# Fitting a nanobody to phosphonoacetate hydrolase

The surface our nanobody covers on phosphonoacetate hydrolase consists mainly of a lysine-rich loop, a short strand and the loop that follows it.

Target sequence: MDTKDSNGNILEDGDNVHVTKDLKIKGMSKTLKRGNVIKNIRLTTNPQEVECRVGKAQIVLKTRFLKKS

Starting nanobody: EVQLVESGGGLVQPGGSLRLSCAASGFTVSTYDVGWFRQAPGQEREFVALISRGTGNTDYSDSARGRFTISRDNAKNTVYLQMNSLKPEDTGVYFCAADRNSATLNAEFFDYWGQGTQVTVSS

Predicted starting complex, target first:
């Protein structure tokens, strides 16, 4: 099953994405601002999410809040 | 069917305490991130507290830290919010929310919501 961004574009390992709204990250004081780019994503077994690196943390974000950069 | 049912809200004087309950059905509460959000009239839903799936690690808003405690009772499949030292600014509708895999504290990331329970703190 294909993993797709919020616009239906196919996502693959290594793609860059940007967030479509401000996101408050659990366990951190950091907020990802709308438009922030996240590089080198990793797909998971769940097509509605991707694994991302934010700072030193590895987190899982829902694709409905991401756009392929 | 996933359901969340809040209870325990009410009218309380400043300095008082309330314990809110969020009874879950249709899923095992410890396998979801479960949080409490609140909404005052004319405002967006505001994060209050979260208990993480599995580990049970907790997160609190600045306004809640030190006064509120989130906890989980797996045997009853229920999450609680113990609210102490209540203030008028805590007034609002309190919602229980759950998500299988949330990395964020944003309300819009949570897939499941209860109906809300009113908390009113008034002198």
């Amino acid at each position: 099953m294909d993993t797709k961004d919020s616009n239906g574009n196919i996502l693959e390992d290594g793609d860059n994405v940007h967030v479509t709204k401000d996101l408050k990250i659990k366990g951190m004081s950091k907020t990802l601002k709308r438009g922030n780019v996240i590089k080198n994503i990793r797909l998971t077994t769940n097509p509605q999410e991707v694994e991302c690196r934010v700072g030193k943390a590895q987190i899982v974000l829902k694709t409905r809040f991401l756009k392929k950069s | 069917e996933v359901q969340l049912v809040e209870s325990g809200g009410g009218l309380v004087q400043p300095g008082g305490s309330l314990r809110l309950s969020c009874a879950a059905s249709g899923f095992t509460v410890s396998t979801y991130d479960v949080g409490w959000f609140r909404q005052a009239p004319g405002q967006e839903r505001e994060f209050v507290a979260l208990i993480s799936r599995g580990t049970g690690n907790t997160d609190y808003s600045d306004s809640a830290r030190g006064r509120f405690t989130i906890s989980r009772d797996n045997a009853k499949n229920t999450v609680y919010l113990q609210m102490n030292s209540l203030k008028p600014e805590d007034t609002g509708v309190y919602f229980c929310a759950a998500d299988r895999n949330s990395a964020t504290l944003n309300a819009e990331f949570f897939d499941y919501w209860g109906q809300g329970t009113q908390v009113t703190v008034s002198s």

All structures and outcomes here are model predictions, and experiments might show something different.

The site takes in target residues K21 to K26, N46, the strand V60 to K62, R64 and F65. Numbering is sequential along each chain, with no antibody scheme. All substitutions are in the binder, and each mutant is compared with the working design, the best so far. We begin with a nanobody that cannot be placed reliably on the target.

## E108→W

Q: What does E108→W do in CDR3?

A: It is predicted to be harmless, but brings no gain and is not kept. Tryptophan lies against target K21, L23 and F65, so plausible contacts alone need not make a better design.

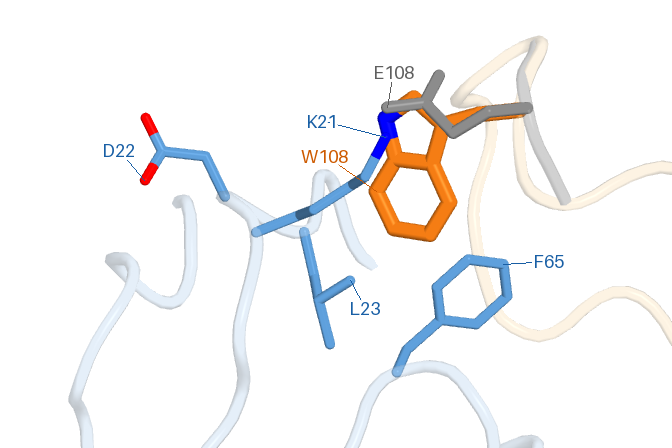
E108→W, with the old side chain gray, the new one orange and target K21, D22, L23 and F65 blue. In every panel, a dashed line is a polar contact in that particular model; the text goes by what most predictions agree on, which may be fewer bonds.

## S52→E, A103→R and D111→W

Q: Suppose we combine S52→E in CDR2 with A103→R and D111→W in CDR3?

A: The calculation disfavors this mutant. Neither it nor the start docks reliably, so no contacts explain the difference.

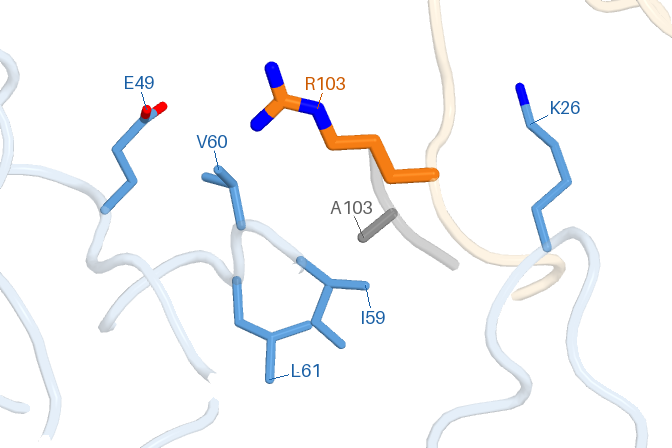
A103→R with target K26, E49, I59, V60 and L61.

## D59→T, D99→L and D111→I

Q: How about D59→T in CDR2 with D99→L and D111→I in CDR3?

A: The set is predicted to be harmful, and placement stays uncertain. Removing acids may suit a basic surface poorly, but no single substitution can be blamed.

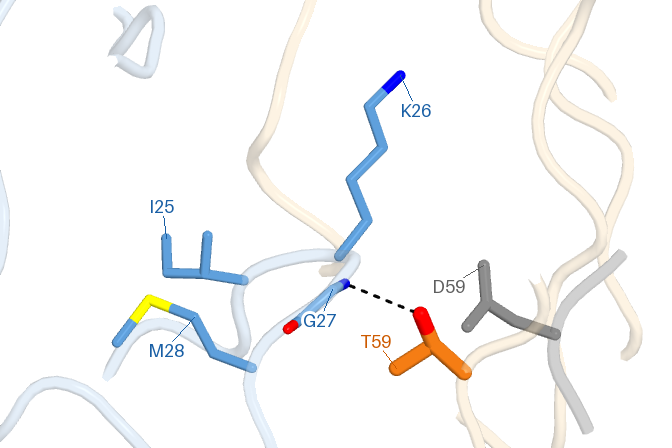
D59→T with target I25, K26, G27 and M28.

## S52→D, A103→V and L105→E

Q: What follows from S52→D in CDR2 plus A103→V and L105→E in CDR3?

A: This mutant is predicted to bind more weakly. Again there is no dependable interface to tell us why.

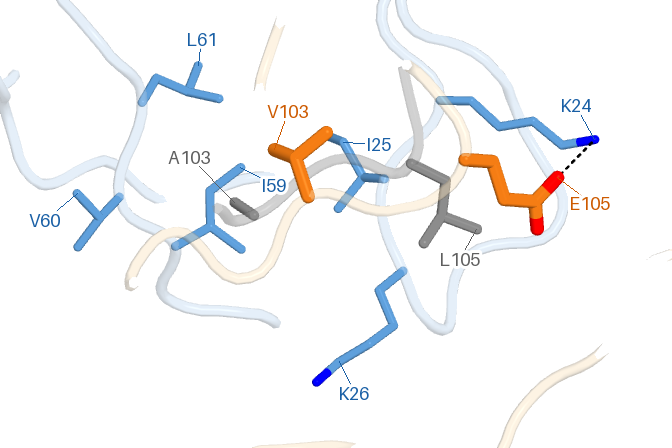
A103→V and L105→E with target K24 to K26 and I59 to L61.

## F109→T

Q: What if F109→T exchanges a CDR3 ring for a small polar side chain?

A: It is predicted to be helpful and gives us a new working design. The nanobody now takes a definite position, with T109 resting against target K62 and its backbone hydrogen-bonding to K62 and R64. Since those bonds use the main chain, threonine may help by letting the loop settle.

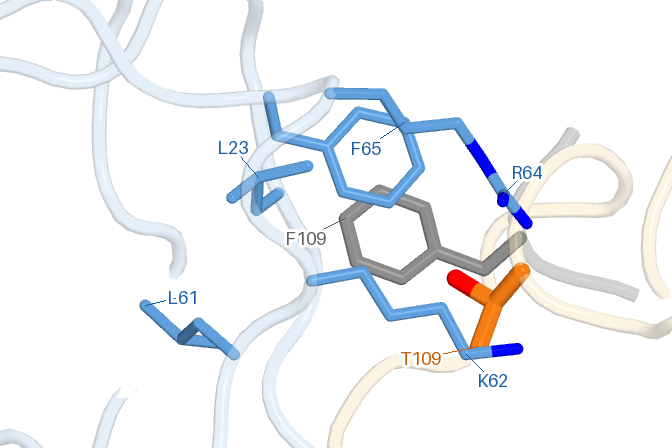
F109→T with target L23, L61, K62, R64 and F65.

## N106→Y

Q: How does CDR3 respond to N106→Y?

A: The substitution is predicted to destabilize the complex greatly. Binder N106 touches target L23 and hydrogen-bonds to the backbone of D22 and K24, whereas the mutant has no clear placement. A long aromatic side chain probably cannot reproduce the short amide's geometry.

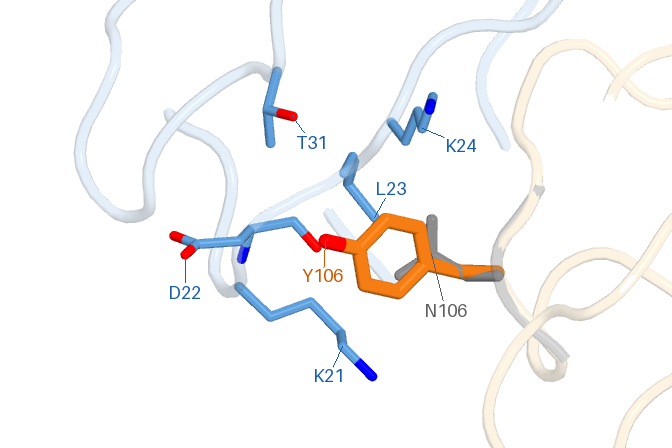
N106→Y with target K21 to K24 and T31.

## D99→T

Q: And D99→T, near the start of CDR3?

A: Weaker binding is predicted. Aspartate forms a salt bridge with target K62, while threonine finds no lasting partner. Binder T109 and D111 also lose their bonds to target R64, and a new contact between binder F47 and target K24 apparently cannot compensate.

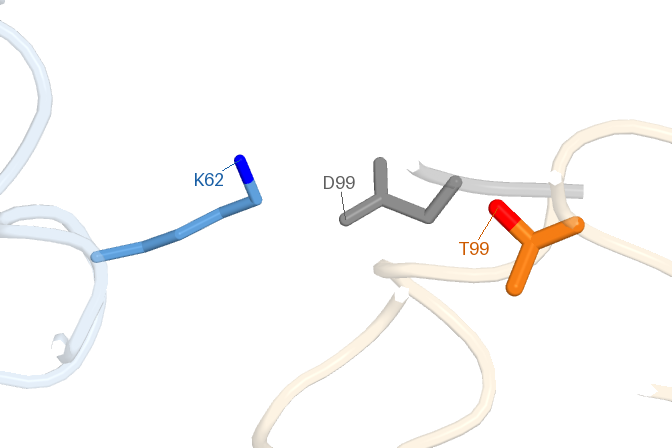
D99→T with target K62.

## T109→Y

Q: What happens when T109→Y puts a phenol in CDR3?

A: It is predicted to be harmless, with no clear gain, so threonine stays. Tyrosine keeps the backbone bonds to target K62 and R64, reaches F65 and hydrogen-bonds to the K62 backbone. Why these additions bring no benefit is unclear.

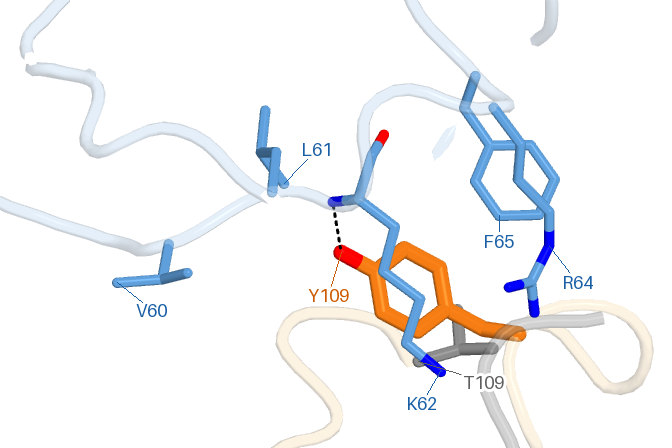
T109→Y with target V60, L61, K62, R64 and F65.

## T104→W

Q: What does T104→W do in the middle of CDR3?

A: It is disfavored by the calculation. Threonine sits against target L23, and with tryptophan the docking becomes uncertain, perhaps because the indole has too little room.

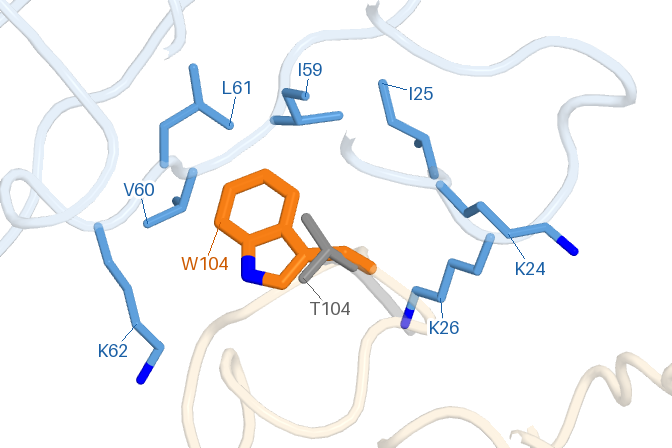
T104→W with target K24 to K26 and I59 to K62.

## L105→Q

Q: Next door, how does L105→Q fare?

A: Predicted binding is about unchanged, and leucine stays. Glutamine preserves the main-chain hydrogen bond and packing with target K24. It gives up leucine's contact with K26, and binder T109 loses its bond to target R64, at little apparent cost.

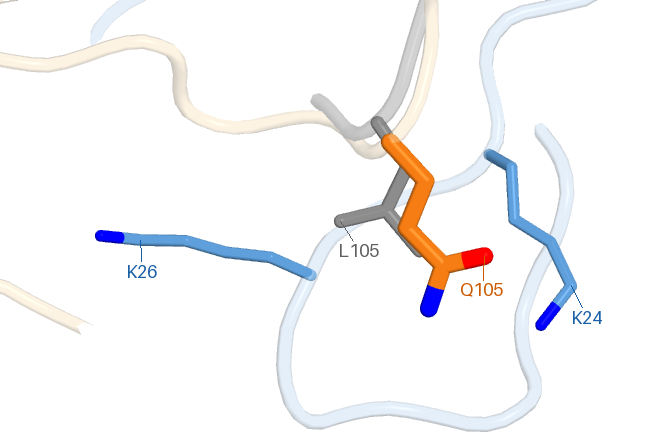
L105→Q with target K24 and K26.

## L105→D

Q: And L105→D at the same position?

A: This is predicted to be very harmful, and the binding position is no longer clear. An acid might seem suited to target K24 and K26, but leucine and glutamine both lie along K24, and short, charged aspartate may be unable to do so.

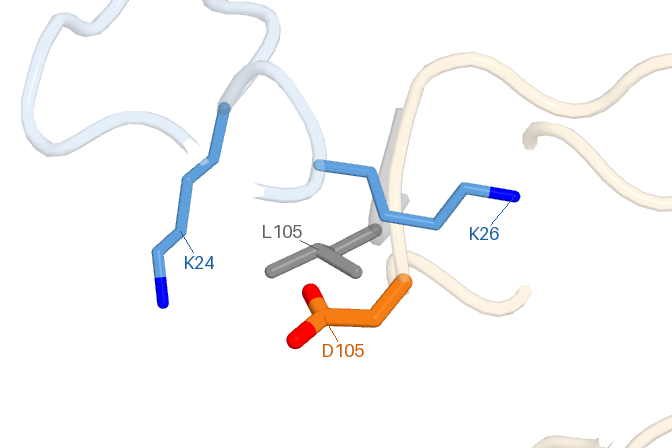
L105→D with target K24 and K26.

## S102→A, T104→A and T109→W

Q: What comes of making S102→A, T104→A and T109→W together in CDR3?

A: The mutant is predicted to bind far more tightly and becomes the working design. Binder W109 retains threonine's backbone bonds and spreads beyond target K62 onto L23, L61 and F65. As before, position 102 grazes target K26 and position 104 meets L23, while binder D59 loses a hydrogen bond to the target G27 backbone. Tryptophan's wider contact is tempting as an explanation, but the gain belongs to the whole set.

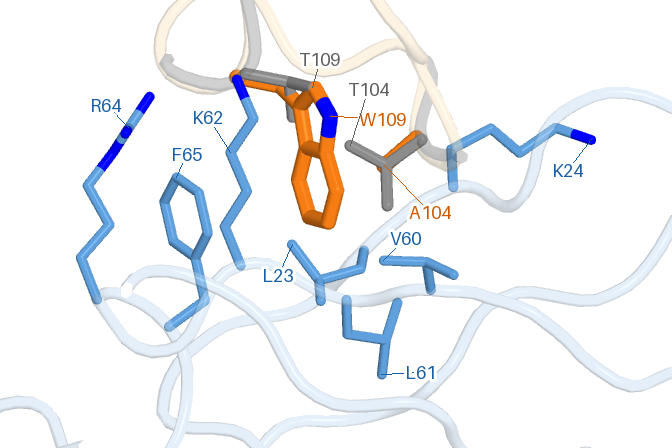
T109→W and T104→A with target residues including L23, L61, K62 and F65.

## L50→H, D99→S and D111→R

Q: Now consider L50→H in CDR2 with D99→S and D111→R in CDR3. What happens?

A: The calculation strongly disfavors them, and the docking turns unreliable. Binder L50 had touched target K26, while D99 formed a salt bridge with K62, and D111 with K62 and R64. Removing these acids and adding a positive charge is a likely cause, though the effects are not separated.

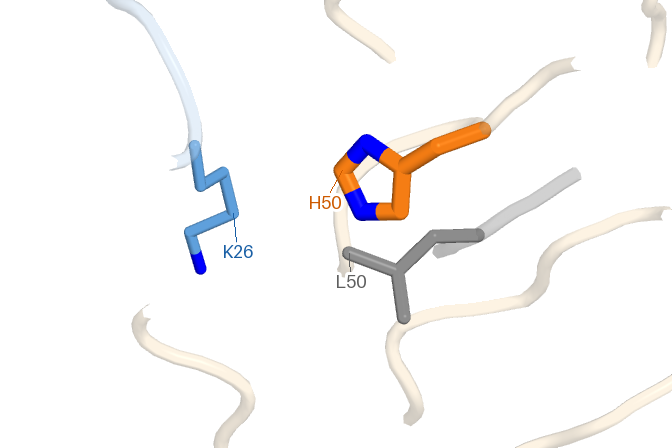
L50→H with target K26.

## D33→N, E108→D and F110→I

Q: What about D33→N in CDR1 with E108→D and F110→I in CDR3?

A: Much weaker binding is predicted, with no settled placement. Binder D33 had paired with target K26, and E108 with K21 while also contacting R64 and F65. Binder F110 had no consistent target contact. Lost charge, shorter reach or an altered loop shape could each contribute.

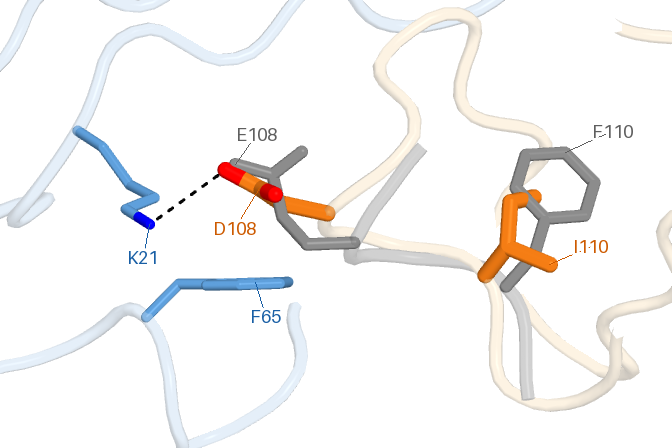
E108→D and F110→I with target K21 and F65.

## W109→F

Q: How does W109→F, a smaller ring in CDR3, compare?

A: It is predicted to destabilize the complex severely. Tryptophan's contacts with target L23, L61, K62 and F65 give way to uncertain docking, as in the start, which also has phenylalanine here. Size alone cannot explain this, since the smaller threonine supports a defined interface.

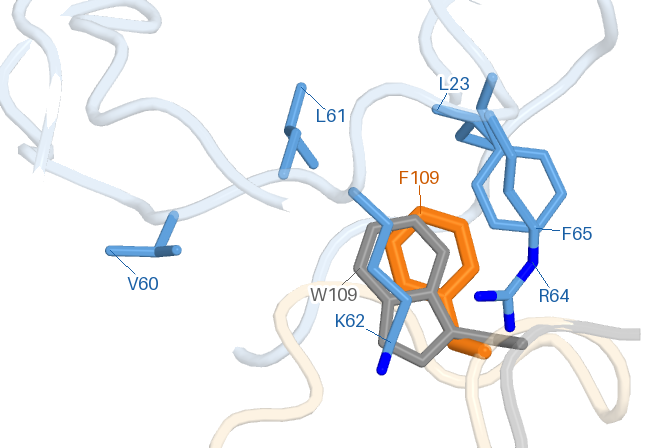
W109→F with target L23, V60 to K62, R64 and F65.

## W109→Y

Q: And W109→Y?

A: It is predicted to stabilize the complex and is carried forward. Tyrosine gives up target L23, L61 and the bond to R64, but still meets K62 and F65 and adds a side-chain hydrogen bond to the K62 backbone. That hydroxyl may be what sets it apart from phenylalanine. Yet tyrosine only matched threonine before the alanines arrived, so its value may depend on the surrounding loop.

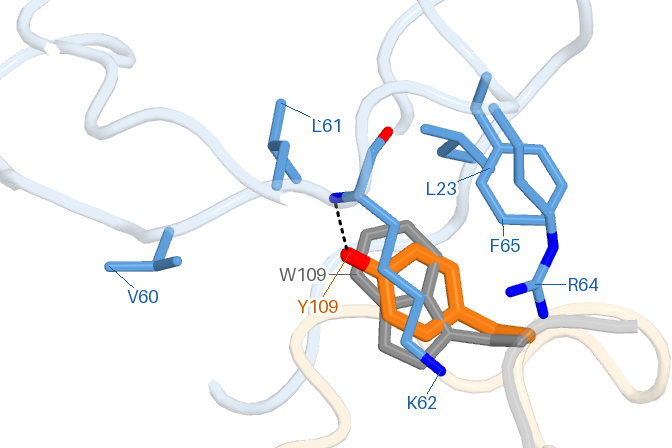
W109→Y with target L23, V60 to K62, R64 and F65.

## A104→W

Q: In this version of CDR3, what does A104→W do?

A: It is predicted to be very harmful. Alanine nestles against target L23, whereas the mutant cannot be positioned reliably. Tryptophan has now fared worse than both threonine and alanine here, suggesting a tight space.

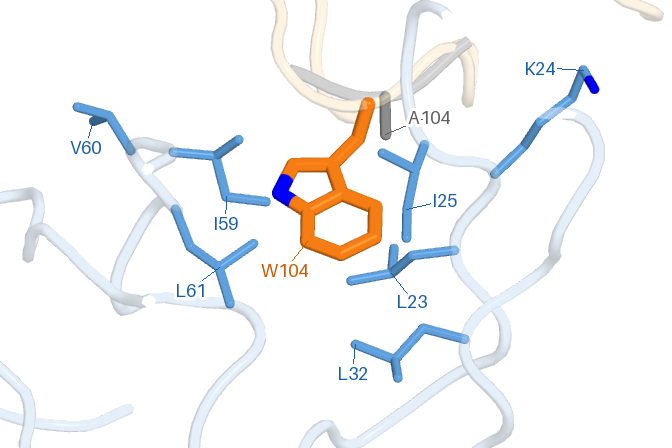
A104→W with target L23 to I25, L32 and I59 to L61.

## What the target asks of a binder

The best design overall carries S102→A, T104→A and F109→Y. It is predicted to bind far more tightly than the start, through a confidently modelled interface.

Final sequence: EVQLVESGGGLVQPGGSLRLSCAASGFTVSTYDVGWFRQAPGQEREFVALISRGTGNTDYSDSARGRFTISRDNAKNTVYLQMNSLKPEDTGVYFCAADRNAAALNAEYFDYWGQGTQVTVSS

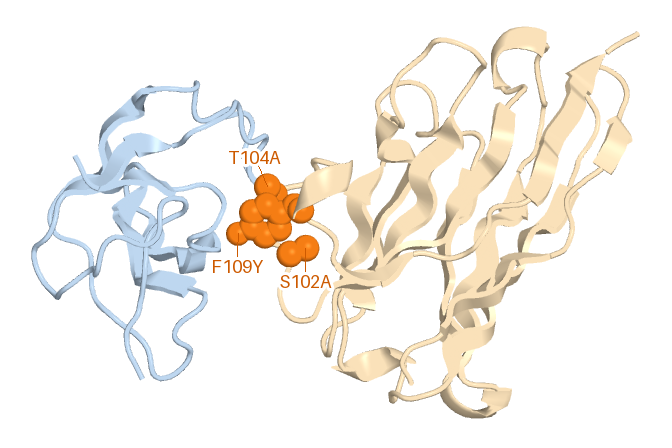
The final complex, with the target pale blue, the binder pale orange and side chains that differ from the start as orange spheres.

The predictions favor acids placed to meet the target's basic side chains: binder D33 with target K26, D99 with K62, E108 with K21, and D111 with K62 and R64. Binder L50 also rests against target K26.

They also favor a CDR3 that follows the target's backbone closely. The main chain of binder A103 and L105 pairs with that of target K26 and K24, and the N106 amide bonds to the backbone of D22 and K24. Small residues suit binder positions 102 and 104, and leucine or glutamine suits 105. With the alanines present, tyrosine is the preferred residue tested at 109, against target K62 and F65.

The calculation disfavors tryptophan at 104, aspartate at 105, tyrosine at 106, phenylalanine at 109 and loss of the acid at 99. Even on this basic surface, negative charge is expected to help only where the side chain also fits.